The binder, a nanobody, covers a surface of a 2Fe-2S ferredoxin-type domain-containing protein where a largely acidic helix lies beside strands bearing exposed backbone and hydrophobic side chains. All structures and effects on binding described here are computed predictions, not laboratory measurements.

Target sequence: MSTFPVLVQPAGLRFDAPTDTSVLLAAQAAGIKLPSSCRNGTCRACMCLLLEGEISYRIEWPGLSRDEKEEGWILPCVARAESALEIQAPLAAPIEAAAAPPRPLTGARR

Starting binder: QVQLVESGGALVQPGGSLRLSCAASGFTSRLSGMRWYRQAPGKEREWVAGIAILRGLISYEDSVEGRFTISRDDARNTVYLQMNSLKPEDTAVYYCTKNEFSGNKIRAPPYWGQGTQVTVSS

Co-folded model of the target and the binder:
Amino acid sequence: MSTFPVLVQPAGLRFDAPTDTSVLLAAQAAGIKLPSSCRNGTCRACMCLLLEGEISYRIEWPGLSRDEKEEGWILPCVARAESALEIQAPLAAPIEAAAAPPRPLTGARR
Amino acid sequence: QVQLVESGGALVQPGGSLRLSCAASGFTSRLSGMRWYRQAPGKEREWVAGIAILRGLISYEDSVEGRFTISRDDARNTVYLQMNSLKPEDTAVYYCTKNEFSGNKIRAPPYWGQGTQVTVSS
Repeated sequence: MSTFPVLVQPAGLRFDAPTDTSVLLAAQAAGIKLPSSCRNGTCRACMCLLLEGEISYRIEWPGLSRDEKEEGWILPCVARAESALEIQAPLAAPIEAAAAPPRPLTGARR
Repeated sequence: QVQLVESGGALVQPGGSLRLSCAASGFTSRLSGMRWYRQAPGKEREWVAGIAILRGLISYEDSVEGRFTISRDDARNTVYLQMNSLKPEDTAVYYCTKNEFSGNKIRAPPYWGQGTQVTVSS
């Protein structure tokens, strides 16, 4: 099993994507939130722009038109990295620690 | 044979305007997947603009937004970059590119033109 680095722009976030794992799941495992909803390639909520690199899909009919595929739009929820990737996903962010433990003293003055 | 031919690069004064063209031939696909990149001397190549028109979005690199406009003429298989309010920092070789996919794979960007020089100076 190979892994490939993924650079997420514009935030500059980086994670490793194993070839047997979707880009979305690899980002989540690395603590990075990418947009998602259905996670099966039909709702297009995870759609982002591939700036450089190669990906493949396990499913034959991802929810992208021919023109969208040619423009470099990809669905990380069903895409696998085939090379080092650079993607543009402006809504990507580190997964906040689970809303942080209840903020100390939110109801108290210390 | 697949070809991308940029044209329209020139020397212009700051504040001037210029329209670049990229004629595509030999592709079986439409003009989708066309992008503009630029490379100034001694700098990394940077993305400038891309056509995501099918999604209703056209996107631009921050420093050119509001000044540059990408468009297309399907009848001539040509994509344009209208550049207004040109600044010396816009000096670069401008490349158009075309993505394609094959089967269940997407590669970006596999095709590049030869470039056209834009120089903005007094």

Numbering runs sequentially along each chain and follows no antibody scheme. At the start, all three binding loops (CDR1, CDR2 and CDR3) meet the target helix, Arg66 to Glu71, and CDR3 also follows the target stretch from Leu50 to Tyr57. Mutations are always in the binder and are made on the parent sequence, meaning the best design so far.

## Mutant 1

How do L57M and F101I affect the predicted favourability of binding? It goes up, and both are kept.

In CDR3, Ile101 rests against target Arg66, Lys69 and Glu70 as phenylalanine did, so a ring appears unnecessary there. CDR2 position 57 makes no lasting contact with either side chain. Binder Trp47 gains target Leu49, while binder Ser29 and Ser32 each lose a helix contact. These changes do not clearly explain the gain.

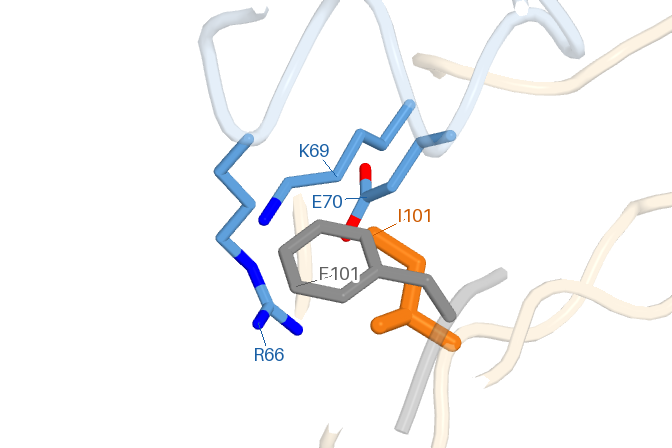
F101I, with the old side chain in gray, the new one in orange, and target Arg66, Lys69 and Glu70 in blue. The close-ups each come from a single predicted structure, whose polar contacts are dashed; the text follows the consensus of the predictions, so the two can differ.

## Mutant 2

True or false: R35K, N104S and A108G are predicted to favour binding? False; they strongly disfavour it.

In the parent sequence, Arg35 hydrogen-bonds to the target backbone at Leu50, Leu51 and Glu71. Binder Asn104 bonds to target Tyr57, and binder Ala108 sits against target Leu50. The mutant cannot be placed reliably. Lysine may be unable to bridge the same backbone groups, but any of the three mutations could be responsible.

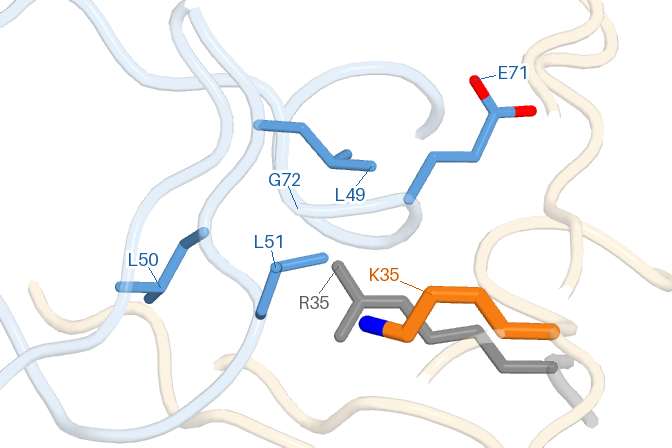
R35K beside target Leu50, Leu51 and Glu71.

## Mutant 3

Is predicted binding lower or higher after N104E? Lower, so the parent sequence stays.

Asn104 in CDR3 holds the backbone of target Tyr57 through both its main chain and its side chain. Glutamate lacks the amide's hydrogen-bond donor, which may matter in this arrangement of the loop, although the mutant's own pose is uncertain.

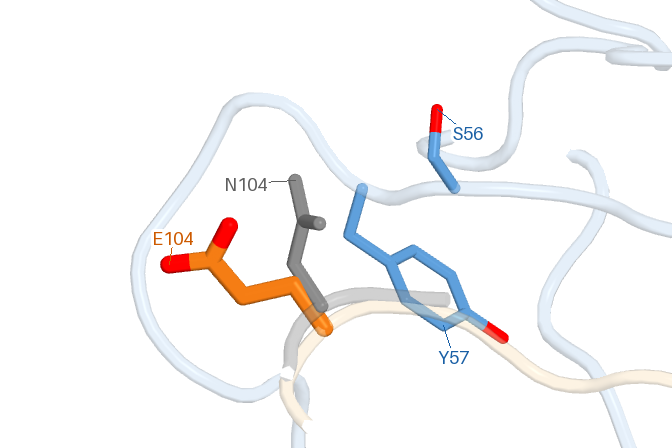
N104E beside target Ser56 and Tyr57.

## Mutant 4

What do S32K, S59F and N104P do to the computed favourability of binding? It falls.

Binder position 32 trades target Glu70 for Asp67 and Glu71. Binder Phe59 covers target Leu49 and Leu51, where serine only grazed Leu49, but binder Trp47 loses that leucine. Pro104 in CDR3 keeps the main-chain bond to target Tyr57 and gives up the side-chain one. The losses may outweigh the added packing.

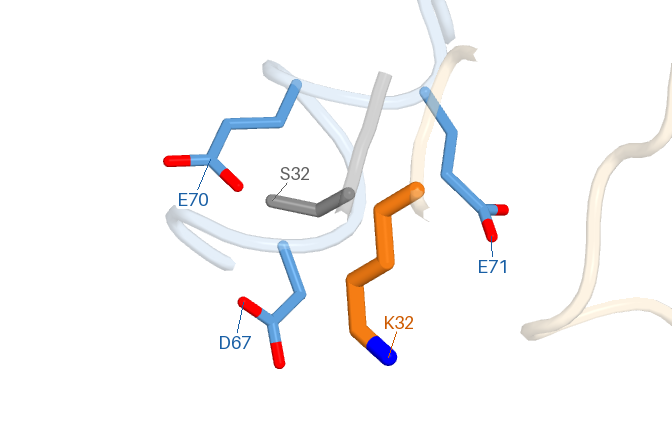
S32K near target Asp67, Glu70 and Glu71.

## Mutant 5

True or false: relative to the parent sequence, K105R should favour binding? False; predicted binding is about the same, and the mutant is set aside.

Lys105 in CDR3 already forms a salt bridge with target Glu54 and touches Ser56. Arginine keeps both and adds a bridge to target Glu82. Surface ion pairs compete with water, which may be why the extra one adds little.

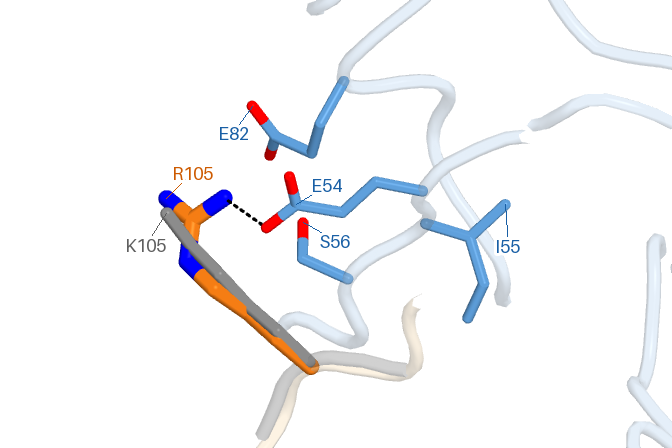
K105R with target Glu54, Ser56 and Glu82.

## Mutant 6

Is modelled binding lower or higher after R35Q, I53R and R107Y? Much lower, and no dependable pose emerges.

In the parent sequence, the Ile53 backbone bonds to target Glu71, and Arg107 lies against target Glu54. Glutamine is shorter than binder Arg35 and uncharged, so it may miss that residue's backbone partners. This resembles mutant 2, though neither isolates position 35.

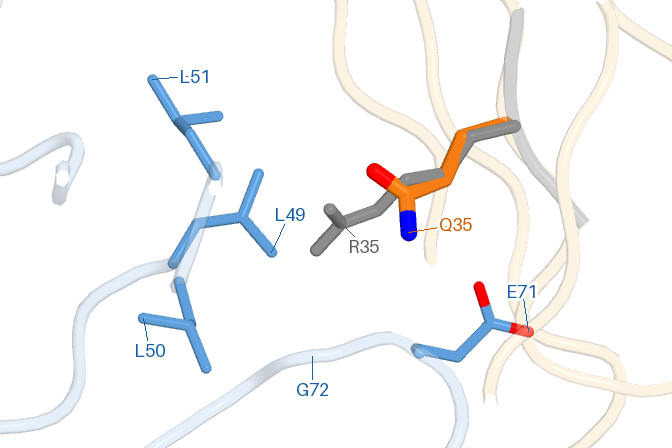
R35Q laid onto the earlier pose, near target Leu50, Leu51 and Glu71.

## Mutant 7

How does the predicted favourability of binding respond to L31R, S32G and K105R? It rises, and all three carry forward.

Binder Arg105 again bridges target Glu54 and Glu82. In CDR1, Arg31 replaces an unengaged leucine and approaches the like-charged target Arg66, while Gly32 only brushes target Glu70. Binder Gly33 gains a main-chain bond to that glutamate, and binder Pro109 meets target Glu52. Since K105R alone changes little, the CDR1 pair probably contributes, perhaps by letting the backbone settle against the helix.

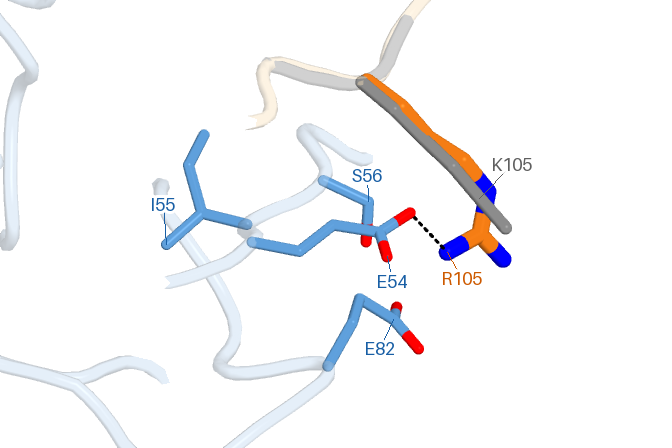
K105R alongside target Glu54, Ser56 and Glu82.

## Mutant 8

True or false: G33P and S102D are expected to favour binding? False; they weigh heavily against it, and the pose becomes uncertain.

Proline replaces the CDR1 glycine whose backbone bonds to target Glu70. Ser102 in CDR3 has no stable contact, though aspartate adds negative charge to a loop facing an acidic surface. Either could do harm.

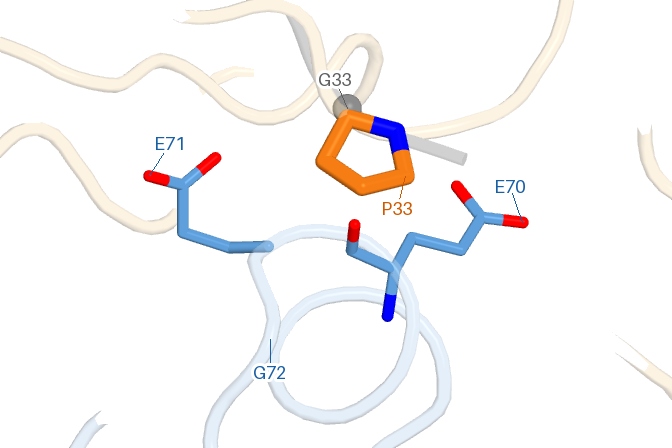
G33P laid onto the earlier pose, beside target Glu70, Glu71 and Gly72.

## Mutant 9

Is predicted binding lower or higher after G33P alone? Far lower, again without a trustworthy pose.

Proline is therefore enough to cause a large loss. It has no backbone NH and restricts the shape of the loop, so it plausibly disrupts the main-chain pairing with target Glu70.

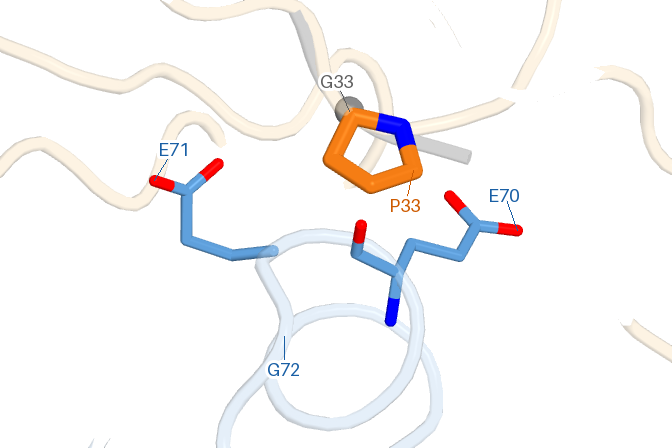
G33P superimposed on the earlier pose, with target Glu70, Glu71 and Gly72.

## Mutant 10

How is the modelled favourability of binding affected by R105N? It drops sharply.

Binder Arg105 pairs with target Glu54 and Glu82, whereas the asparagine mutant cannot be positioned with confidence. Because lysine and arginine perform alike here, the likely requirement is a long, positive side chain that reaches target Glu54.

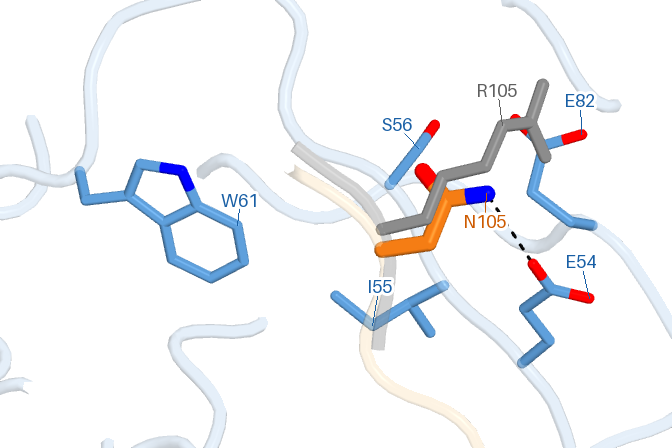
R105N among target Glu54, Ser56, Trp61 and Glu82.

## Mutant 11

True or false: G103I, N104E and P109R are predicted to favour binding? True, and this becomes the parent sequence.

The binder shifts on the target. In CDR3, Ile103 leans on target Lys69 and Glu70, where glycine had no lasting contact. Binder positions 104 and 109 let go of target Tyr57 and Glu52, respectively. Binder Arg31 leaves target Arg66 for a salt bridge with Asp67, while binder Gly33 and Arg35 lose their respective bonds to target Glu70 and Leu50.

N104E, harmful alone, is tolerated in this company, perhaps because the new packing and charge pairing compensate.

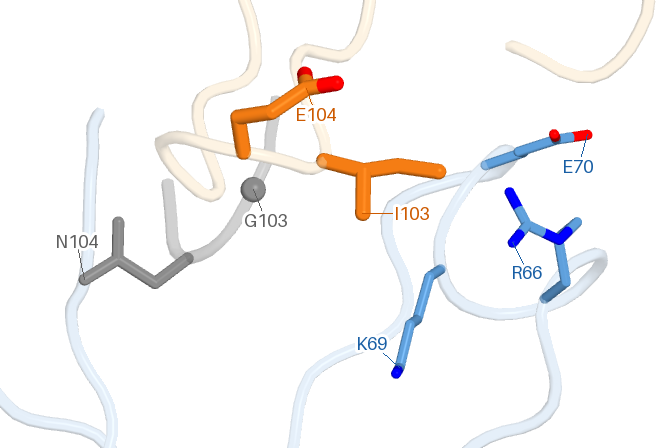
N104E and G103I near target Arg66, Lys69 and Glu70, with the old binder laid onto the new pose.

## Mutant 12

Is computed binding lower or higher after I103N? Lower, so isoleucine stays.

Asparagine fails to hold the contacts with target Lys69 and Glu70. These charged residues have nonpolar stems, and the result suggests that a hydrophobic side chain suits them better than a polar one of similar size.

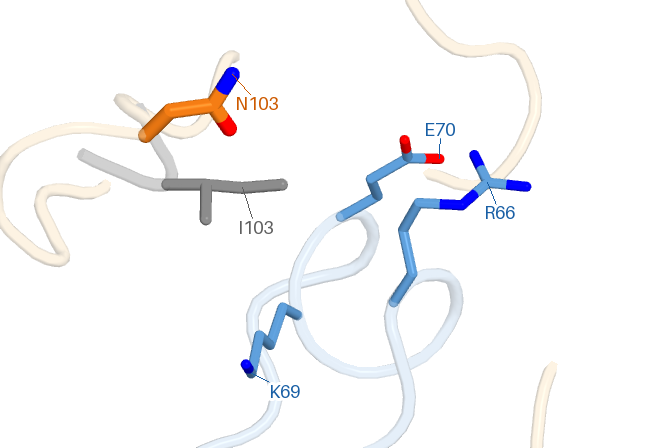
I103N facing target Arg66, Lys69 and Glu70.

## Mutant 13

What happens to the predicted favourability of binding with R55G and I101L? It goes down.

Removing the Arg55 side chain from CDR2 takes a positive charge away from target Arg44, but also ends packing against target Met47 and Trp73. Binder Leu101 keeps target Glu71 and Gly72 but loses Glu70. Either loss of packing could account for the decline.

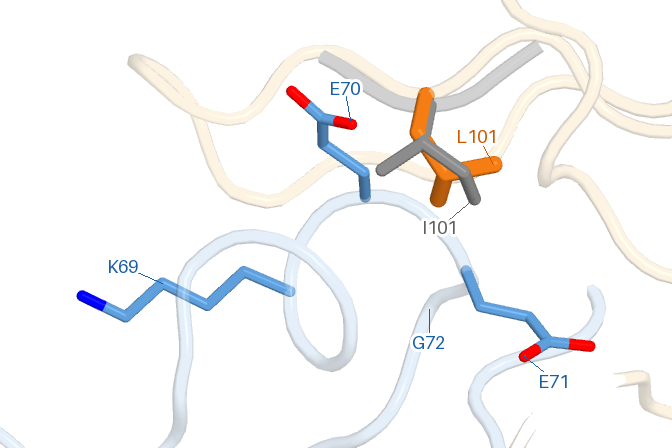
I101L beside target Glu70, Glu71 and Gly72.

## Mutant 14

True or false: relative to the parent sequence, N99S is expected to favour binding? True, and it is kept.

Asn99 in CDR3 hydrogen-bonds to the target backbone at Leu50 and Leu51, and serine keeps only the bond to Leu51. The gain belongs to this one mutation, yet the contacts do not explain it. A smaller polar group may simply fit more comfortably against the strand.

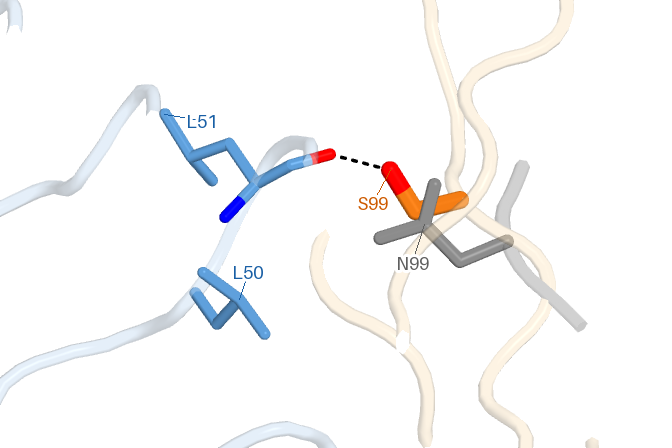
N99S next to target Leu50 and Leu51.

## Mutant 15

Is predicted binding lower or higher after G33N, R55F and I58R? Neither; it is essentially the same, and the parent sequence stands.

Binder Phe55 retains target Met47 and Trp73, adds Glu68 and carries no charge to repel Arg44. Binder Asn33 settles against target Leu49, while position 58 remains unengaged. Possibly offsetting the gains, binder Ser59 loses target Pro10 and Pro90, and binder Arg31 loses its packing with target Glu71.

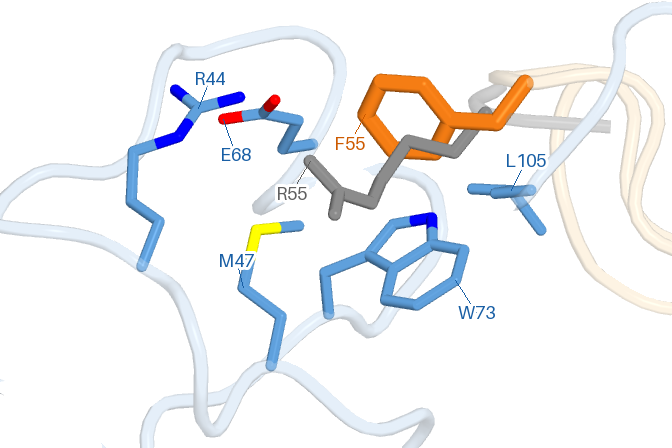
R55F among target Arg44, Met47, Glu68 and Trp73.

## Mutant 16

How do G33W, M57F and P110H affect the computed favourability of binding? It falls steeply.

By now, binder Met57 nestles among target Leu49, Trp73, Gln88 and Pro90, and phenylalanine holds none of them. The binder moves, and its Arg31 loses the salt bridge to target Asp67. New hydrogen bonds, including those from binder Trp33 to target Glu71 and binder His110 to target Leu51, do not make up the difference. The bulky rings may force a poorer overall fit.

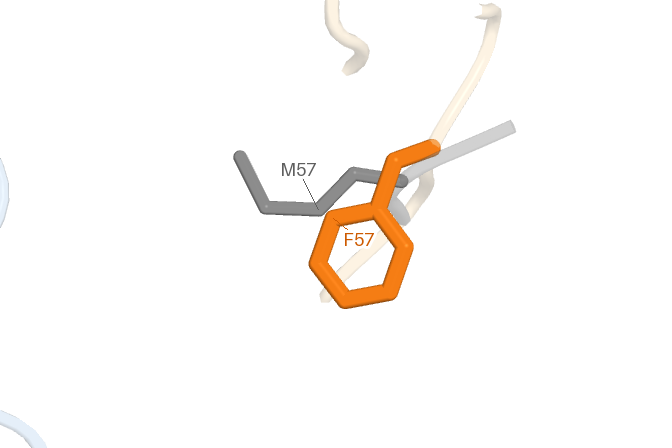
M57F with the old binder laid onto the new pose and no target residue close enough to draw.

## Mutant 17

True or false: G32A, A52N and I101R are predicted to favour binding? False; they disfavour it.

Binder Ala32 skims target Glu71 as glycine did, and binder Asn52 lies against target Leu49. Binder Arg101 gains hydrogen bonds to the target backbone at Leu50 and Glu71 but loses Glu70. Binder Ser59 and Ala108 also lose target Pro90 and Glu52, respectively. The new polar bonds may not repay the lost packing.

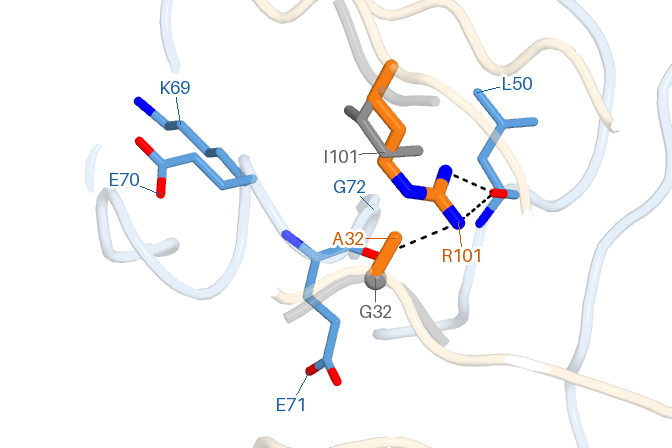
I101R and G32A near target Leu50, Glu70, Glu71 and Gly72.

## What does this target want from a binder?

The best design is mutant 14, which has a confidently modelled interface and is predicted to bind far better than the start. It carries L31R, S32G, L57M, N99S, F101I, G103I, N104E, K105R and P109R.

Final binder: QVQLVESGGALVQPGGSLRLSCAASGFTSRRGGMRWYRQAPGKEREWVAGIAILRGMISYEDSVEGRFTISRDDARNTVYLQMNSLKPEDTAVYYCTKSEISIERIRARPYWGQGTQVTVSS

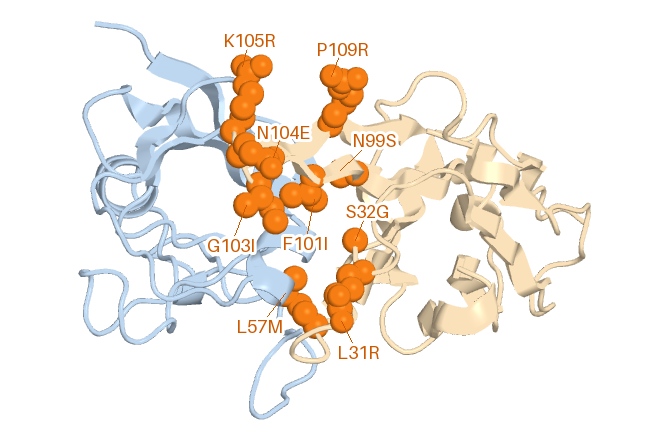
The final complex, with the target in pale blue, the binder in pale orange and side chains that differ from the start as orange spheres.

At the target helix, the predictions favour hydrophobic packing alongside complementary charge. Binder Ile101 and Ile103 cover target Lys69 to Gly72, while binder Arg31 pairs with target Asp67 and Glu70.

Along the neighbouring stretch, they favour a small polar serine at binder position 99 and a long positive side chain at 105, facing target Glu54. Binder Arg35 bonds to the backbone of target Leu51, and the main chain of binder Ile106 and Ala108 pairs with target Ile55 and Gly53.

Around target Met47, Leu49 and Trp73, they appear to favour a sizeable side chain at binder position 55 and a flexible methionine at 57. Framework Tyr37 and Trp47 extend the interface to target Glu86 and Gln88.

The predictions argue against proline at binder position 33 and asparagine at 103 or 105. Less certainly, since other mutations accompany these changes, they discourage replacing Arg35, reducing position 55 to glycine, or putting large rings at both 33 and 57. Added contacts do not reliably improve predicted binding, so each is best weighed against what the rest of the interface loses.